# Nanobody substitutions against a Siphonobacter ACT domain-containing protein

The target is an ACT domain-containing protein from Siphonobacter, possibly just one domain of it: MKQISFQTNLDSPLGIQLIKETLAPLGITRFSVDFISHSLEVFSEWIAPERIAEALKKLDIHCQLLAVK

The starting binder is a nanobody, numbered sequentially along its chain: QVQLQESGGGLVQAGSSLRLACAATGSVFNIILSGWYRQAPGKQRGMVAIIENGDRTVYADSVKGRFTISRDNAKNTVYLQMNSLKPEDTATYYCHATTPHGGRVNVEEDQYWGQGTQVTVSS

This is the structural model for those sequences.
């Protein structure tokens, strides 16, 4: 299981359900958002980080990859 | 520890209005009421309206101009004013909230849903 970290423009917890619905088709069910640091942590085995970033762009969420652990 | 109670649903004729309310109760500081979702028979739950910090609102295209979301933070209550109701608005309407911990929301643990209130719009 890889932990993928992004810096984002997320500024509110209110859209987390929309993020969940957007990431579900990629098989992603585990993630968290920090609205103070604007970071997104995603847990996935198989999905390239750029595909996550592309999917979230549809919600005007801009993701910059910080790390893959 | 957080309970969300929806009210205001019912059976109405097309063209009518309803006002839904969702009150949050419990011992949780930092509860943030986020909005309304709905689920019609045979469909997935979908966003209807959300209200963000700074009063920015987002609506589903199908309800824009007819529905208005508002929030009363003093009462821990979010409202959905639904005007010009159509049969396609028939659904169970669910209130949604989050409880951030130090600014972090975990999608699996820090979300809450009400039990739902039925809205039925007859032609």
């Amino acid at each position: 299981m890889k932990q993928i970290s992004f810096q984002t423009n997320l500024d509110s917890p209110l859209g987390i359900q929309l993020i969940k619905e957007t990431l579900a088709p990629l098989g992603i069910t585990r993630f968290s958002v920090d609205f103070i640091s604007h970071s997104l942590e995603v847990f996935s085995e198989w999905i390239a980080p750029e595909r996550i970033a592309e999917a979230l762009k549809k919600l005007d969420i801009h993701c910059q990859l910080l790390a893959v652990k | 520890q957080v309970q969300l109670q929806e009210s205001g649903g019912g059976l109405v004729q097309a063209g009518s209005s309803l006002r839904l309310a969702c009150a949050a109760t419990g011992s949780v500081f930092n509860i943030i009421l986020s909005g309304w979702y709905r689920q019609a028979p045979g469909k997935q739950r979908g966003m209807v309206a959300i209200i963000e910090n700074g009063d920015r609102t987002v609506y589903a295209d199908s309800v824009k101009g007819r529905f208005t979301i508002s929030r009363d933070n003093a009462k821990n209550t979010v409202y959905l004013q639904m005007n010009s109701l159509k049969p396609e608005d028939t659904a169970t309407y669910y209130c949604h909230a989050t409880t951030p911990h130090g600014g972090r929301v975990n999608v699996e643990e820090d979300q809450y849903w009400g039990q739902g209130t039925q809205v039925t719009v007859s032609s």

Every structure and binding effect described here is a computational prediction, not a measurement.

## The CDR loops against the target's helix and strand

Does p.Ile51Leu affect binding, given that Ile51 in the binder's CDR2 only grazes the target's Leu14? It doesn't appear to: predicted binding is about the same, and the starting sequence remains the working design. Leu51 has no lasting contact with the target, so this swap between similar hydrophobic residues probably has little to act on.

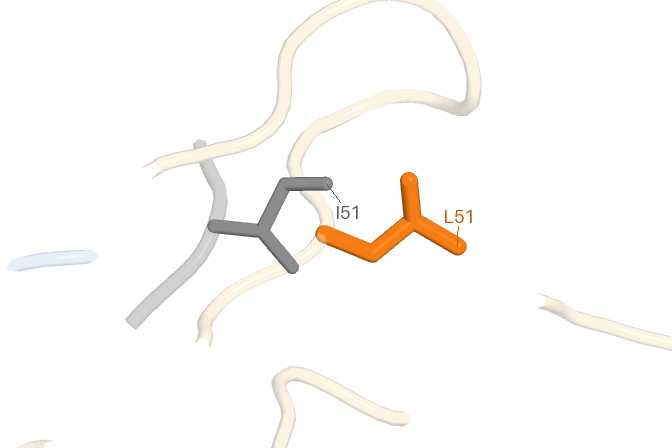
The binder's p.Ile51Leu, with no target residue near enough to draw; close-ups show the old side chain in gray, the new one in orange and target residues in blue. These views use one predicted model apiece and draw its polar contacts as dashes; a bond that most other predictions lack is treated as absent in the text.

How does a variant combining p.Ser34Ala, p.Asn53Asp, p.Gly103Ala and p.Arg104Val compare? In CDR1, Ser34 rests on the target's Leu14, while CDR2's Asn53 brushes Ser12 and Leu14. In CDR3, Gly103 shares a backbone hydrogen bond with the target's Phe35, and Arg104 hydrogen-bonds to Ser32 and Ser39 and forms a salt bridge with Asp34.

The variant is predicted to bind much as the working design does, and is not kept. The binder settles differently: Ala34 loses contact, Asp53 skims the target's Pro13, Ala103 keeps the backbone bond and reaches Ile36, and Val104 merely leans on Asp34. Gains may offset losses, but the individual effects cannot be separated.

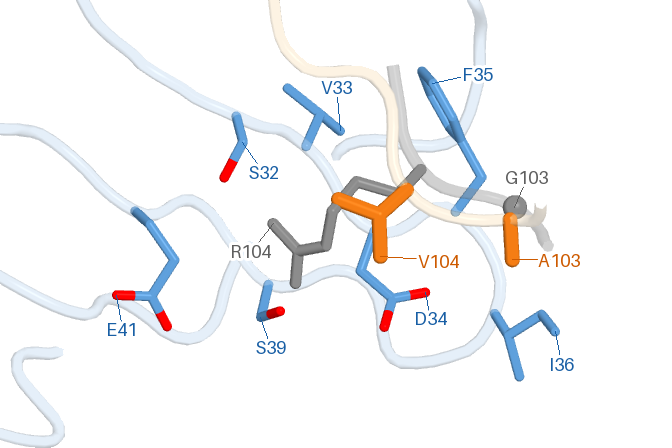
The binder's p.Arg104Val and p.Gly103Ala beside target residues including Ser32, Asp34, Phe35 and Ile36.

Does p.Thr98Ile do anything to binding, when Thr98 in CDR3 only just reaches Pro13 and Ile16 on the target's helix? Yes, it strengthens predicted binding, and the variant becomes the working design. Ile98 sits against the target's Ile16, where a larger, fully nonpolar side chain plausibly fits better than threonine. CDR1 contacts also rearrange, with the binder's Leu33 meeting the target's Pro13 and Leu14.

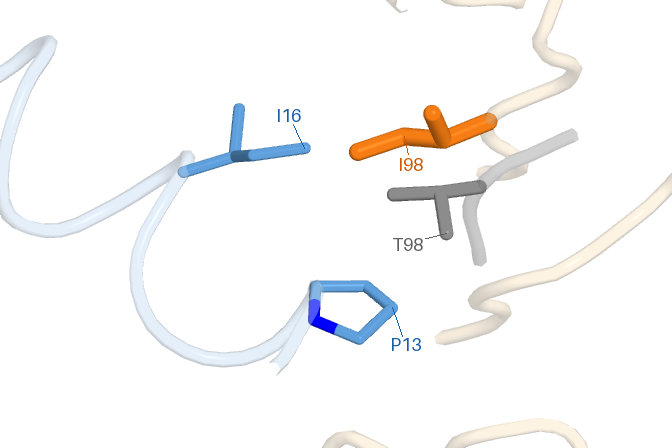
The binder's p.Thr98Ile with the target's Pro13 and Ile16.

Does p.Val105Pro change how the binder holds on? Val105 in CDR3 nestles against the target's Ile16 and Phe35 and hydrogen-bonds, backbone to backbone, with Val33 in a strand. It seems to: predicted binding weakens sharply, and valine stays. The variant cannot be placed reliably on the target, so its contacts are unknown. Proline lacks a backbone NH and restricts the chain's shape, which probably disrupts pairing with the strand.

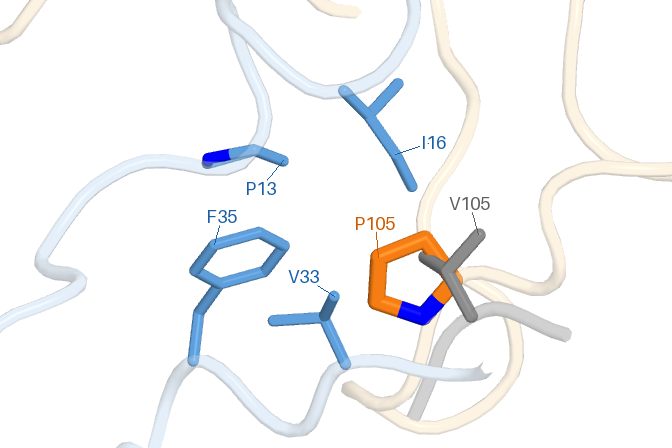
The binder's p.Val105Pro with the target's Pro13, Ile16, Val33 and Phe35.

How does p.Asn106Val compare, replacing a CDR3 residue that lightly touches the target's Phe31 and Ser32? It is predicted to bind more weakly than the working design, so it is dropped. Val106 lies against Ser32, and the binder's Glu109 gains a salt bridge with the target's Arg30. These added contacts don't explain the decline, though the spot may prefer a polar side chain.

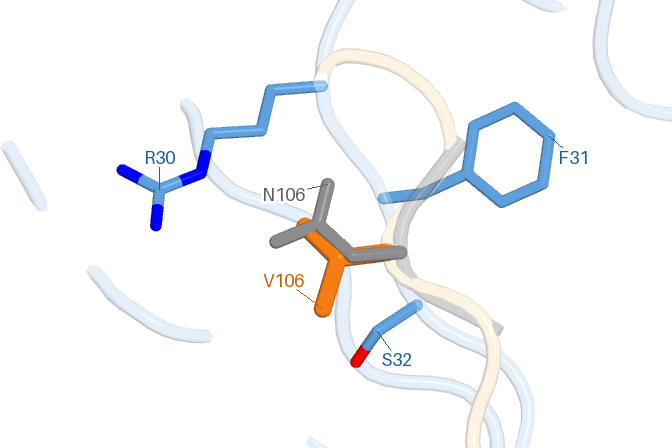
The binder's p.Asn106Val with the target's Arg30, Phe31 and Ser32.

Does p.Val105Thr do anything at all, at the valine that contacts the target's Ile16, Phe35 and Val33 backbone? Not really: it is predicted to be neutral, and valine is retained. The binder shifts and Thr105 loses Phe35, but the Ile16 contact and the backbone bond survive. Threonine has valine's branched shape and the NH that proline lacks, suggesting that these matter more than a purely hydrophobic side chain.

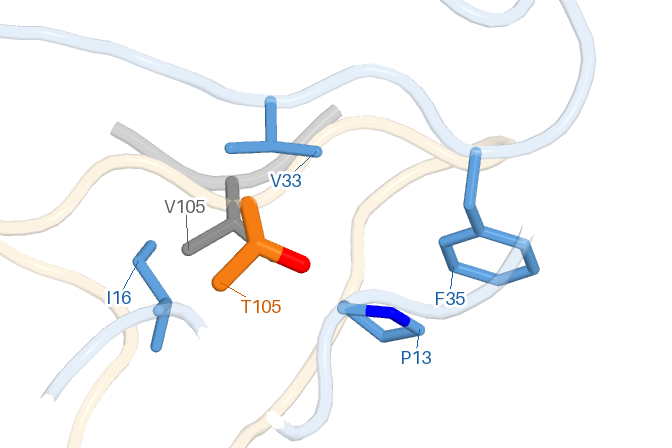
The binder's p.Val105Thr with the target's Pro13, Ile16, Val33 and Phe35.

Does p.Gly102Met affect binding, at a CDR3 position that skims Ile36 in a target loop? It doesn't appear to in the prediction, and the working design stands. Met102 touches Ile36 just as faintly, so its long hydrophobic side chain apparently finds nowhere to bury itself.

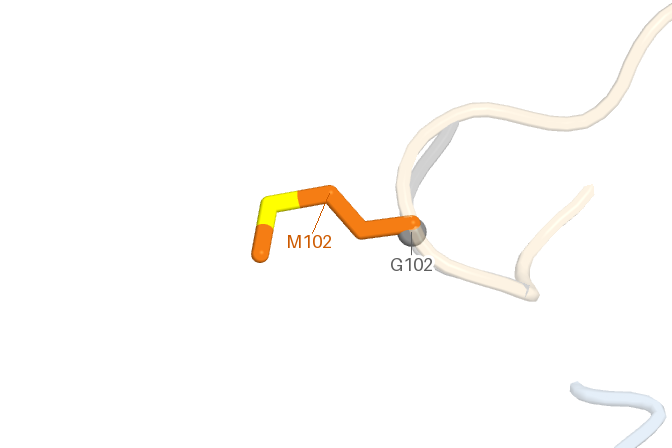
The binder's p.Gly102Met, with no target residue close enough to draw.

## CDR1 and CDR2 around the target's Pro13 and Leu14

How does the p.Glu52Asn variant bind? Glu52 in CDR2 hydrogen-bonds to the target's Ser12 and lies across Pro13 and Leu14. Predicted binding is weaker than the working design's, so glutamate stays. Asn52 keeps only the Leu14 contact. Shorter and uncharged, it probably cannot engage the start of the helix as glutamate does.

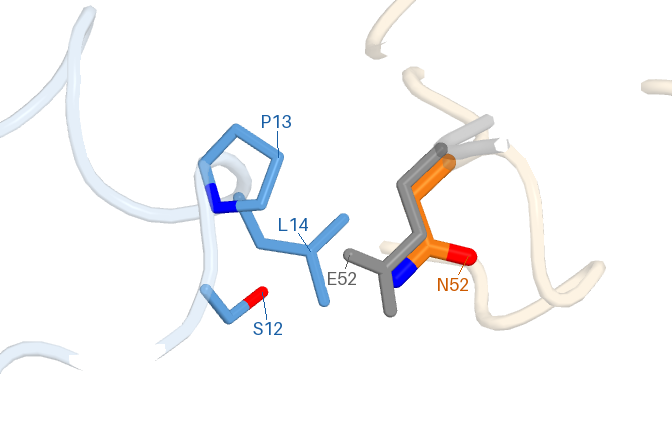
The binder's p.Glu52Asn with the target's Ser12, Pro13 and Leu14.

Does p.Leu33Pro make any difference, with Leu33 in CDR1 resting on the target's Pro13 and Leu14? Not really: the computed effect is neutral, and the variant is set aside. Pro33 makes no consistent contact, but the binder repositions so that its Ser34 meets the target's Leu14, and its Met47 and Ile50 meet Leu18. This alternative fit may compensate.

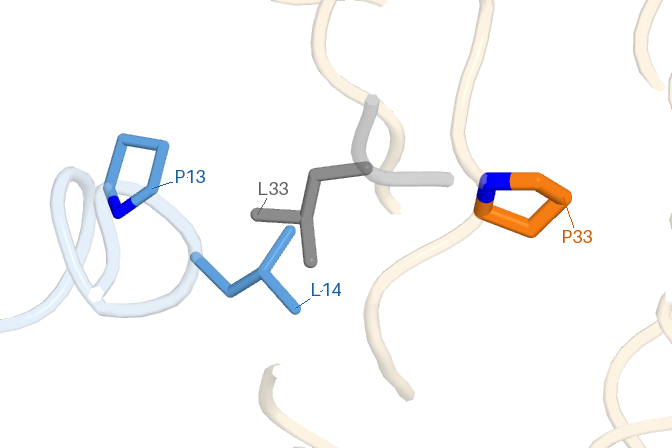
The binder's p.Leu33Pro with the target's Pro13 and Leu14.

Does p.Ile50Asn affect binding, where CDR2's Ile50 presses against the target's Leu14? It doesn't seem to: modelled binding holds level, and the working design is unchanged. Asn50 hardly reaches Leu14 and some CDR1 contacts fade, while the binder's Ile98 and Val107 gain contacts along the target's helix. CDR3 may be making up the difference.

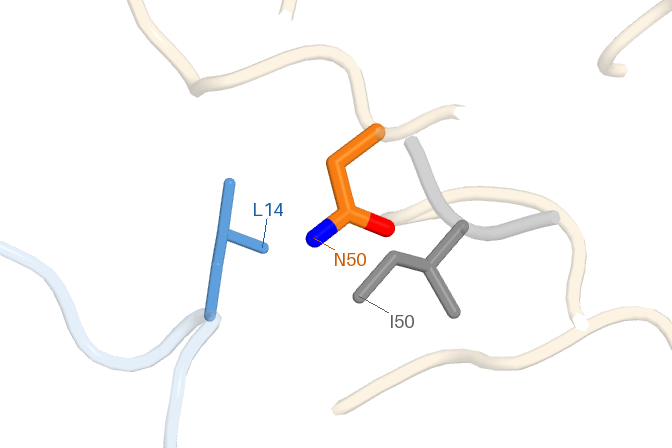
The binder's p.Ile50Asn with the target's Leu14.

## CDR3 beside the target's Ile16, Lys20 and Arg30

How does p.Val107Ile compare, at a CDR3 valine that touches the target's Phe31 and shares a backbone hydrogen bond with it? The variant is predicted to bind far more tightly, and becomes the working design. Ile107 preserves both interactions and also contacts the target's Lys20 and Arg30. Its extra carbon probably fills space between helix and strand while leaving the backbone pairing intact. The gain comes even though the binder's Arg104 and Val105 lose some contacts.

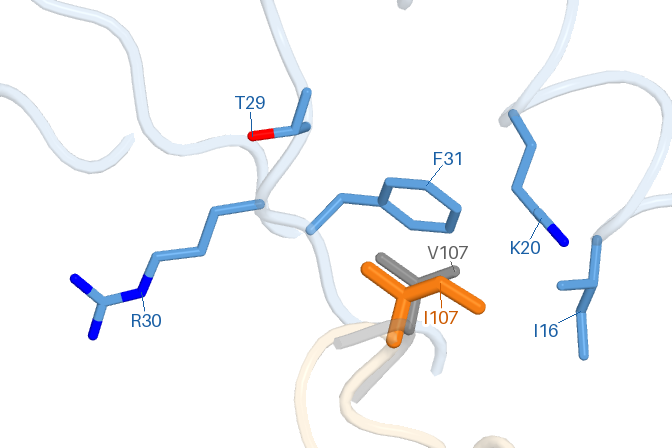
The binder's p.Val107Ile with target residues including Lys20, Arg30 and Phe31.

Does the reversion p.Ile98Thr do anything, given that Ile98 sits against the target's Ile16? Yes, it weakens predicted binding, so isoleucine is kept. Thr98 only grazes Ile16, and the binder's Gln111 loses a hydrogen bond to the target's Lys20. The result supports the idea that nonpolar bulk helps here.

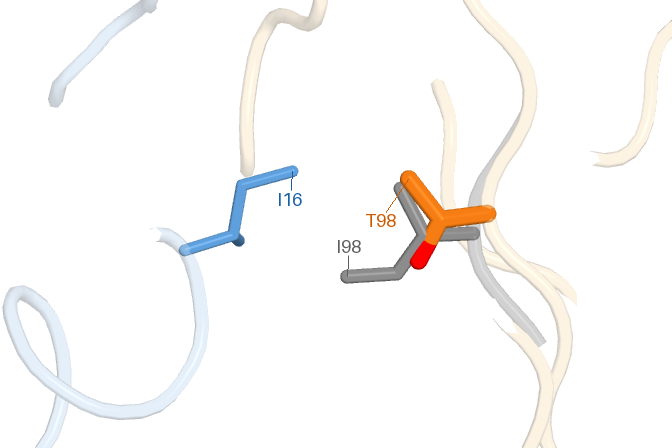
The binder's p.Ile98Thr with the target's Ile16.

Do p.Val58Leu, p.Asn106Asp, p.Ile107Thr and p.Gln111Glu together affect binding? Val58 in CDR2 touches the target's Leu14. In CDR3, Asn106 brushes the target's Phe31 and Ser32, Ile107 contacts Lys20, Arg30 and Phe31, and Gln111 hydrogen-bonds to Lys20. They seem to: predicted binding improves, and all four enter the working design.

Leu58 now rests on the target's Leu18. Asp106 and Glu111 form salt bridges with the target's Arg30 and Lys20, respectively. Thr107 retains the backbone pairing and contact with Phe31, and adds hydrogen bonds to the target backbone at Thr29 and Phe31. Complementary charges and a well-placed hydroxyl are plausible reasons, but no single substitution can be credited.

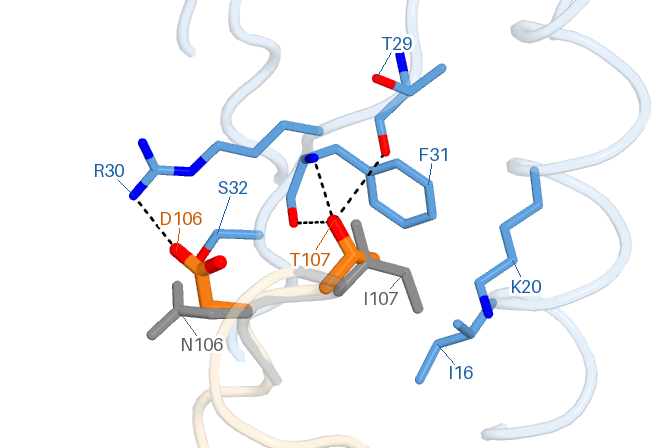
The binder's p.Ile107Thr and p.Asn106Asp with target residues including Thr29, Arg30, Phe31 and Ser32.

## CDR2 and CDR1 near the start of the target's helix

How does p.Glu52Asp compare? Glu52 lies on the target's Pro13 and Leu14 and now hydrogen-bonds to both Ser12 and the Leu14 backbone. The variant is expected to bind more weakly than the working design, and is dropped. Asp52 keeps everything except the bond to Leu14. Since aspartate preserves the charge and is short like asparagine, glutamate's length seems to matter.

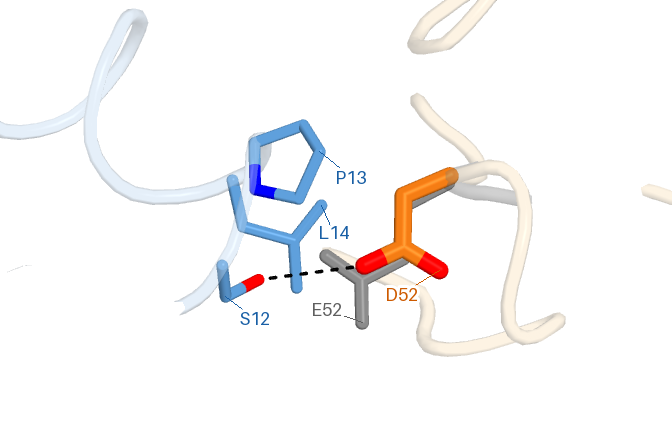
The binder's p.Glu52Asp with the target's Ser12, Pro13 and Leu14.

Does p.Gly54Arg do anything, at a CDR2 position with no persistent target contact? Not really: predicted binding is about the same, and glycine stays. Arg54 finds no partner on the target either. The binder's Glu52 loses its hydrogen bonds to the target's Ser12 and Leu14 without evident cost, so those bonds alone may not explain the preference for glutamate.

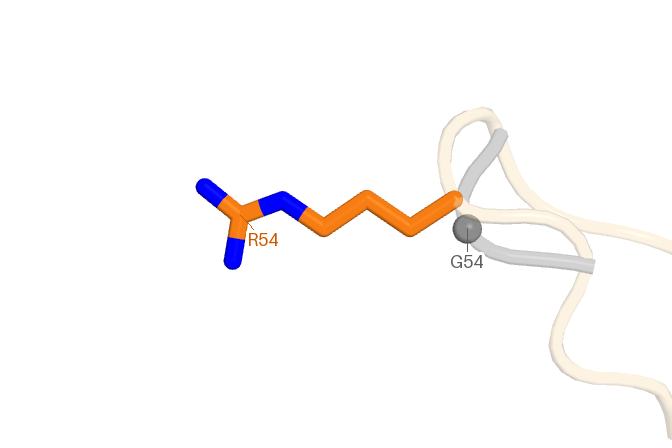
The binder's p.Gly54Arg, with no target residue within drawing distance.

Does p.Phe29Ser affect binding, when Phe29 in CDR1 makes no regular contact with the target? It doesn't appear to in the model, and the working design carries on. Ser29 also stays clear of the target, which is presumably why losing an entire aromatic ring matters so little.

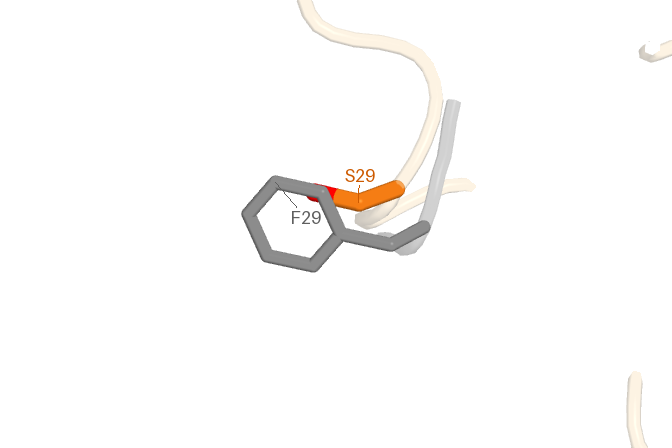
The binder's p.Phe29Ser, with no target residue near enough to show.

How does p.Arg56Glu compare, reversing the charge of a CDR2 residue that skims the target's Ser12 and Leu14? It is predicted to bind about as well as the working design, and is not adopted. Glu56 just brushes Leu14, while the binder's Glu52 again loses its hydrogen bonds. Neither charge has a salt-bridge partner on the target, which may explain the indifference.

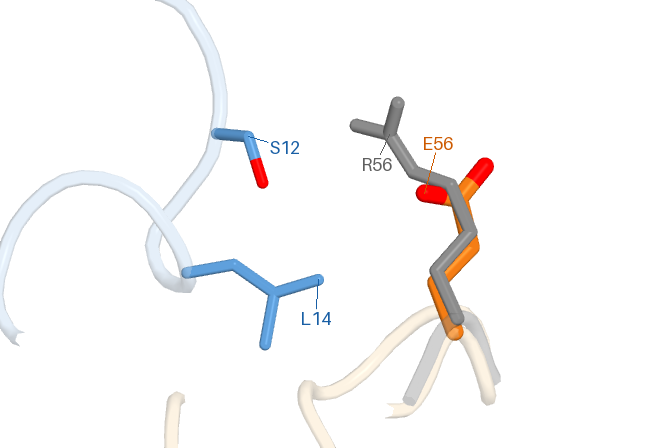
The binder's p.Arg56Glu with the target's Ser12 and Leu14.

## CDR3 at the target's Ile16 and Val33

Does p.Ile98Thr do anything in the current working design, where Ile98 still leans on the target's Ile16? Not really: this time it is predicted to be neutral, and isoleucine remains. Thr98 again makes only slight contact. The binder's Arg104 regains a hydrogen bond to the target's Ser39, while its Val105 loses Phe35. Isoleucine's advantage seems to depend on the surrounding sequence, and the newer polar contacts may cushion its loss.

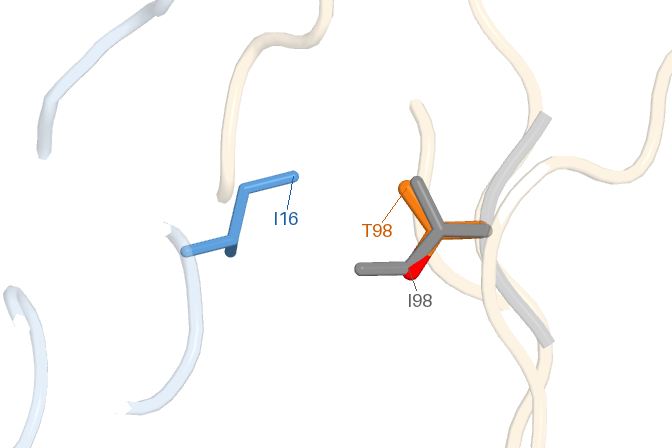
The binder's p.Ile98Thr beside the target's Ile16.

Does p.Val105Pro affect binding in this background, with Val105 against the target's Ile16 and Phe35 and bonded to the Val33 backbone? It seems to: predicted binding falls steeply, and the variant is discarded. Once more, no trustworthy arrangement of the complex emerges. The added salt bridges apparently cannot compensate for a proline in the strand-pairing segment.

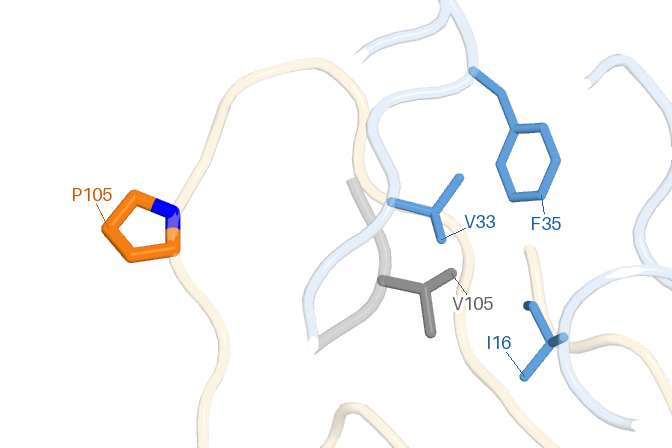
The p.Val105Pro variant laid onto the working design's pose, with the target's Ile16, Val33 and Phe35.

## The interface as a whole

The best design carries p.Val58Leu, p.Thr98Ile, p.Asn106Asp, p.Val107Thr and p.Gln111Glu relative to the start. It is predicted to bind far better than the starting nanobody, with a confidently modelled interface.

Its sequence is: QVQLQESGGGLVQAGSSLRLACAATGSVFNIILSGWYRQAPGKQRGMVAIIENGDRTLYADSVKGRFTISRDNAKNTVYLQMNSLKPEDTATYYCHAITPHGGRVDTEEDEYWGQGTQVTVSS

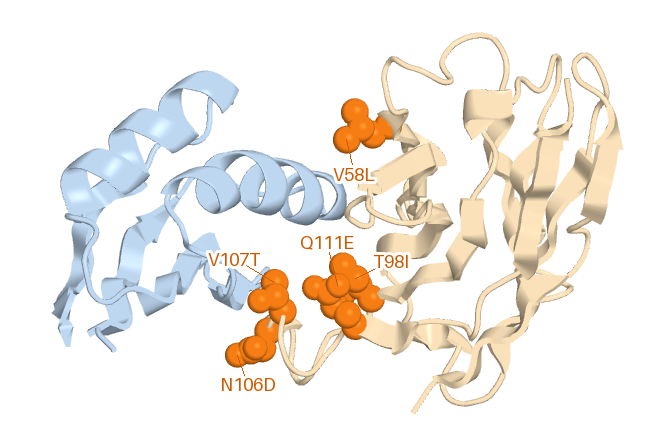
The whole final complex, with the target in pale blue, the binder in pale orange and side chains that differ from the start as orange spheres.

Above all, the predictions favor a CDR3 that runs along the target's strand, with binder positions 103, 105 and 107 bonding to the backbone of Phe35, Val33 and Phe31. Position 105 suits a small branched residue, valine or threonine. At 107, isoleucine does much better than valine, and threonine works in the combination tested. Isoleucine at 98 covers the target's Ile16, though its benefit varies with context.

Around that core, the favored design places acidic residues at 106 and 111, opposite the target's Arg30 and Lys20, and leucine at 58, against Leu18; these were only tested as part of one combined change. The binder's Arg104 pairs with the target's Asp34 and Glu41, but was replaced without net loss in another combination. Position 52 favors full-length glutamate beside the target's Ser12, Pro13 and Leu14.

Single substitutions at binder positions 29, 33, 50, 51, 54, 56 and 102 made little predicted difference. The predictions argue against valine at 106, the shorter asparagine or aspartate at 52 and, most strongly, proline at 105.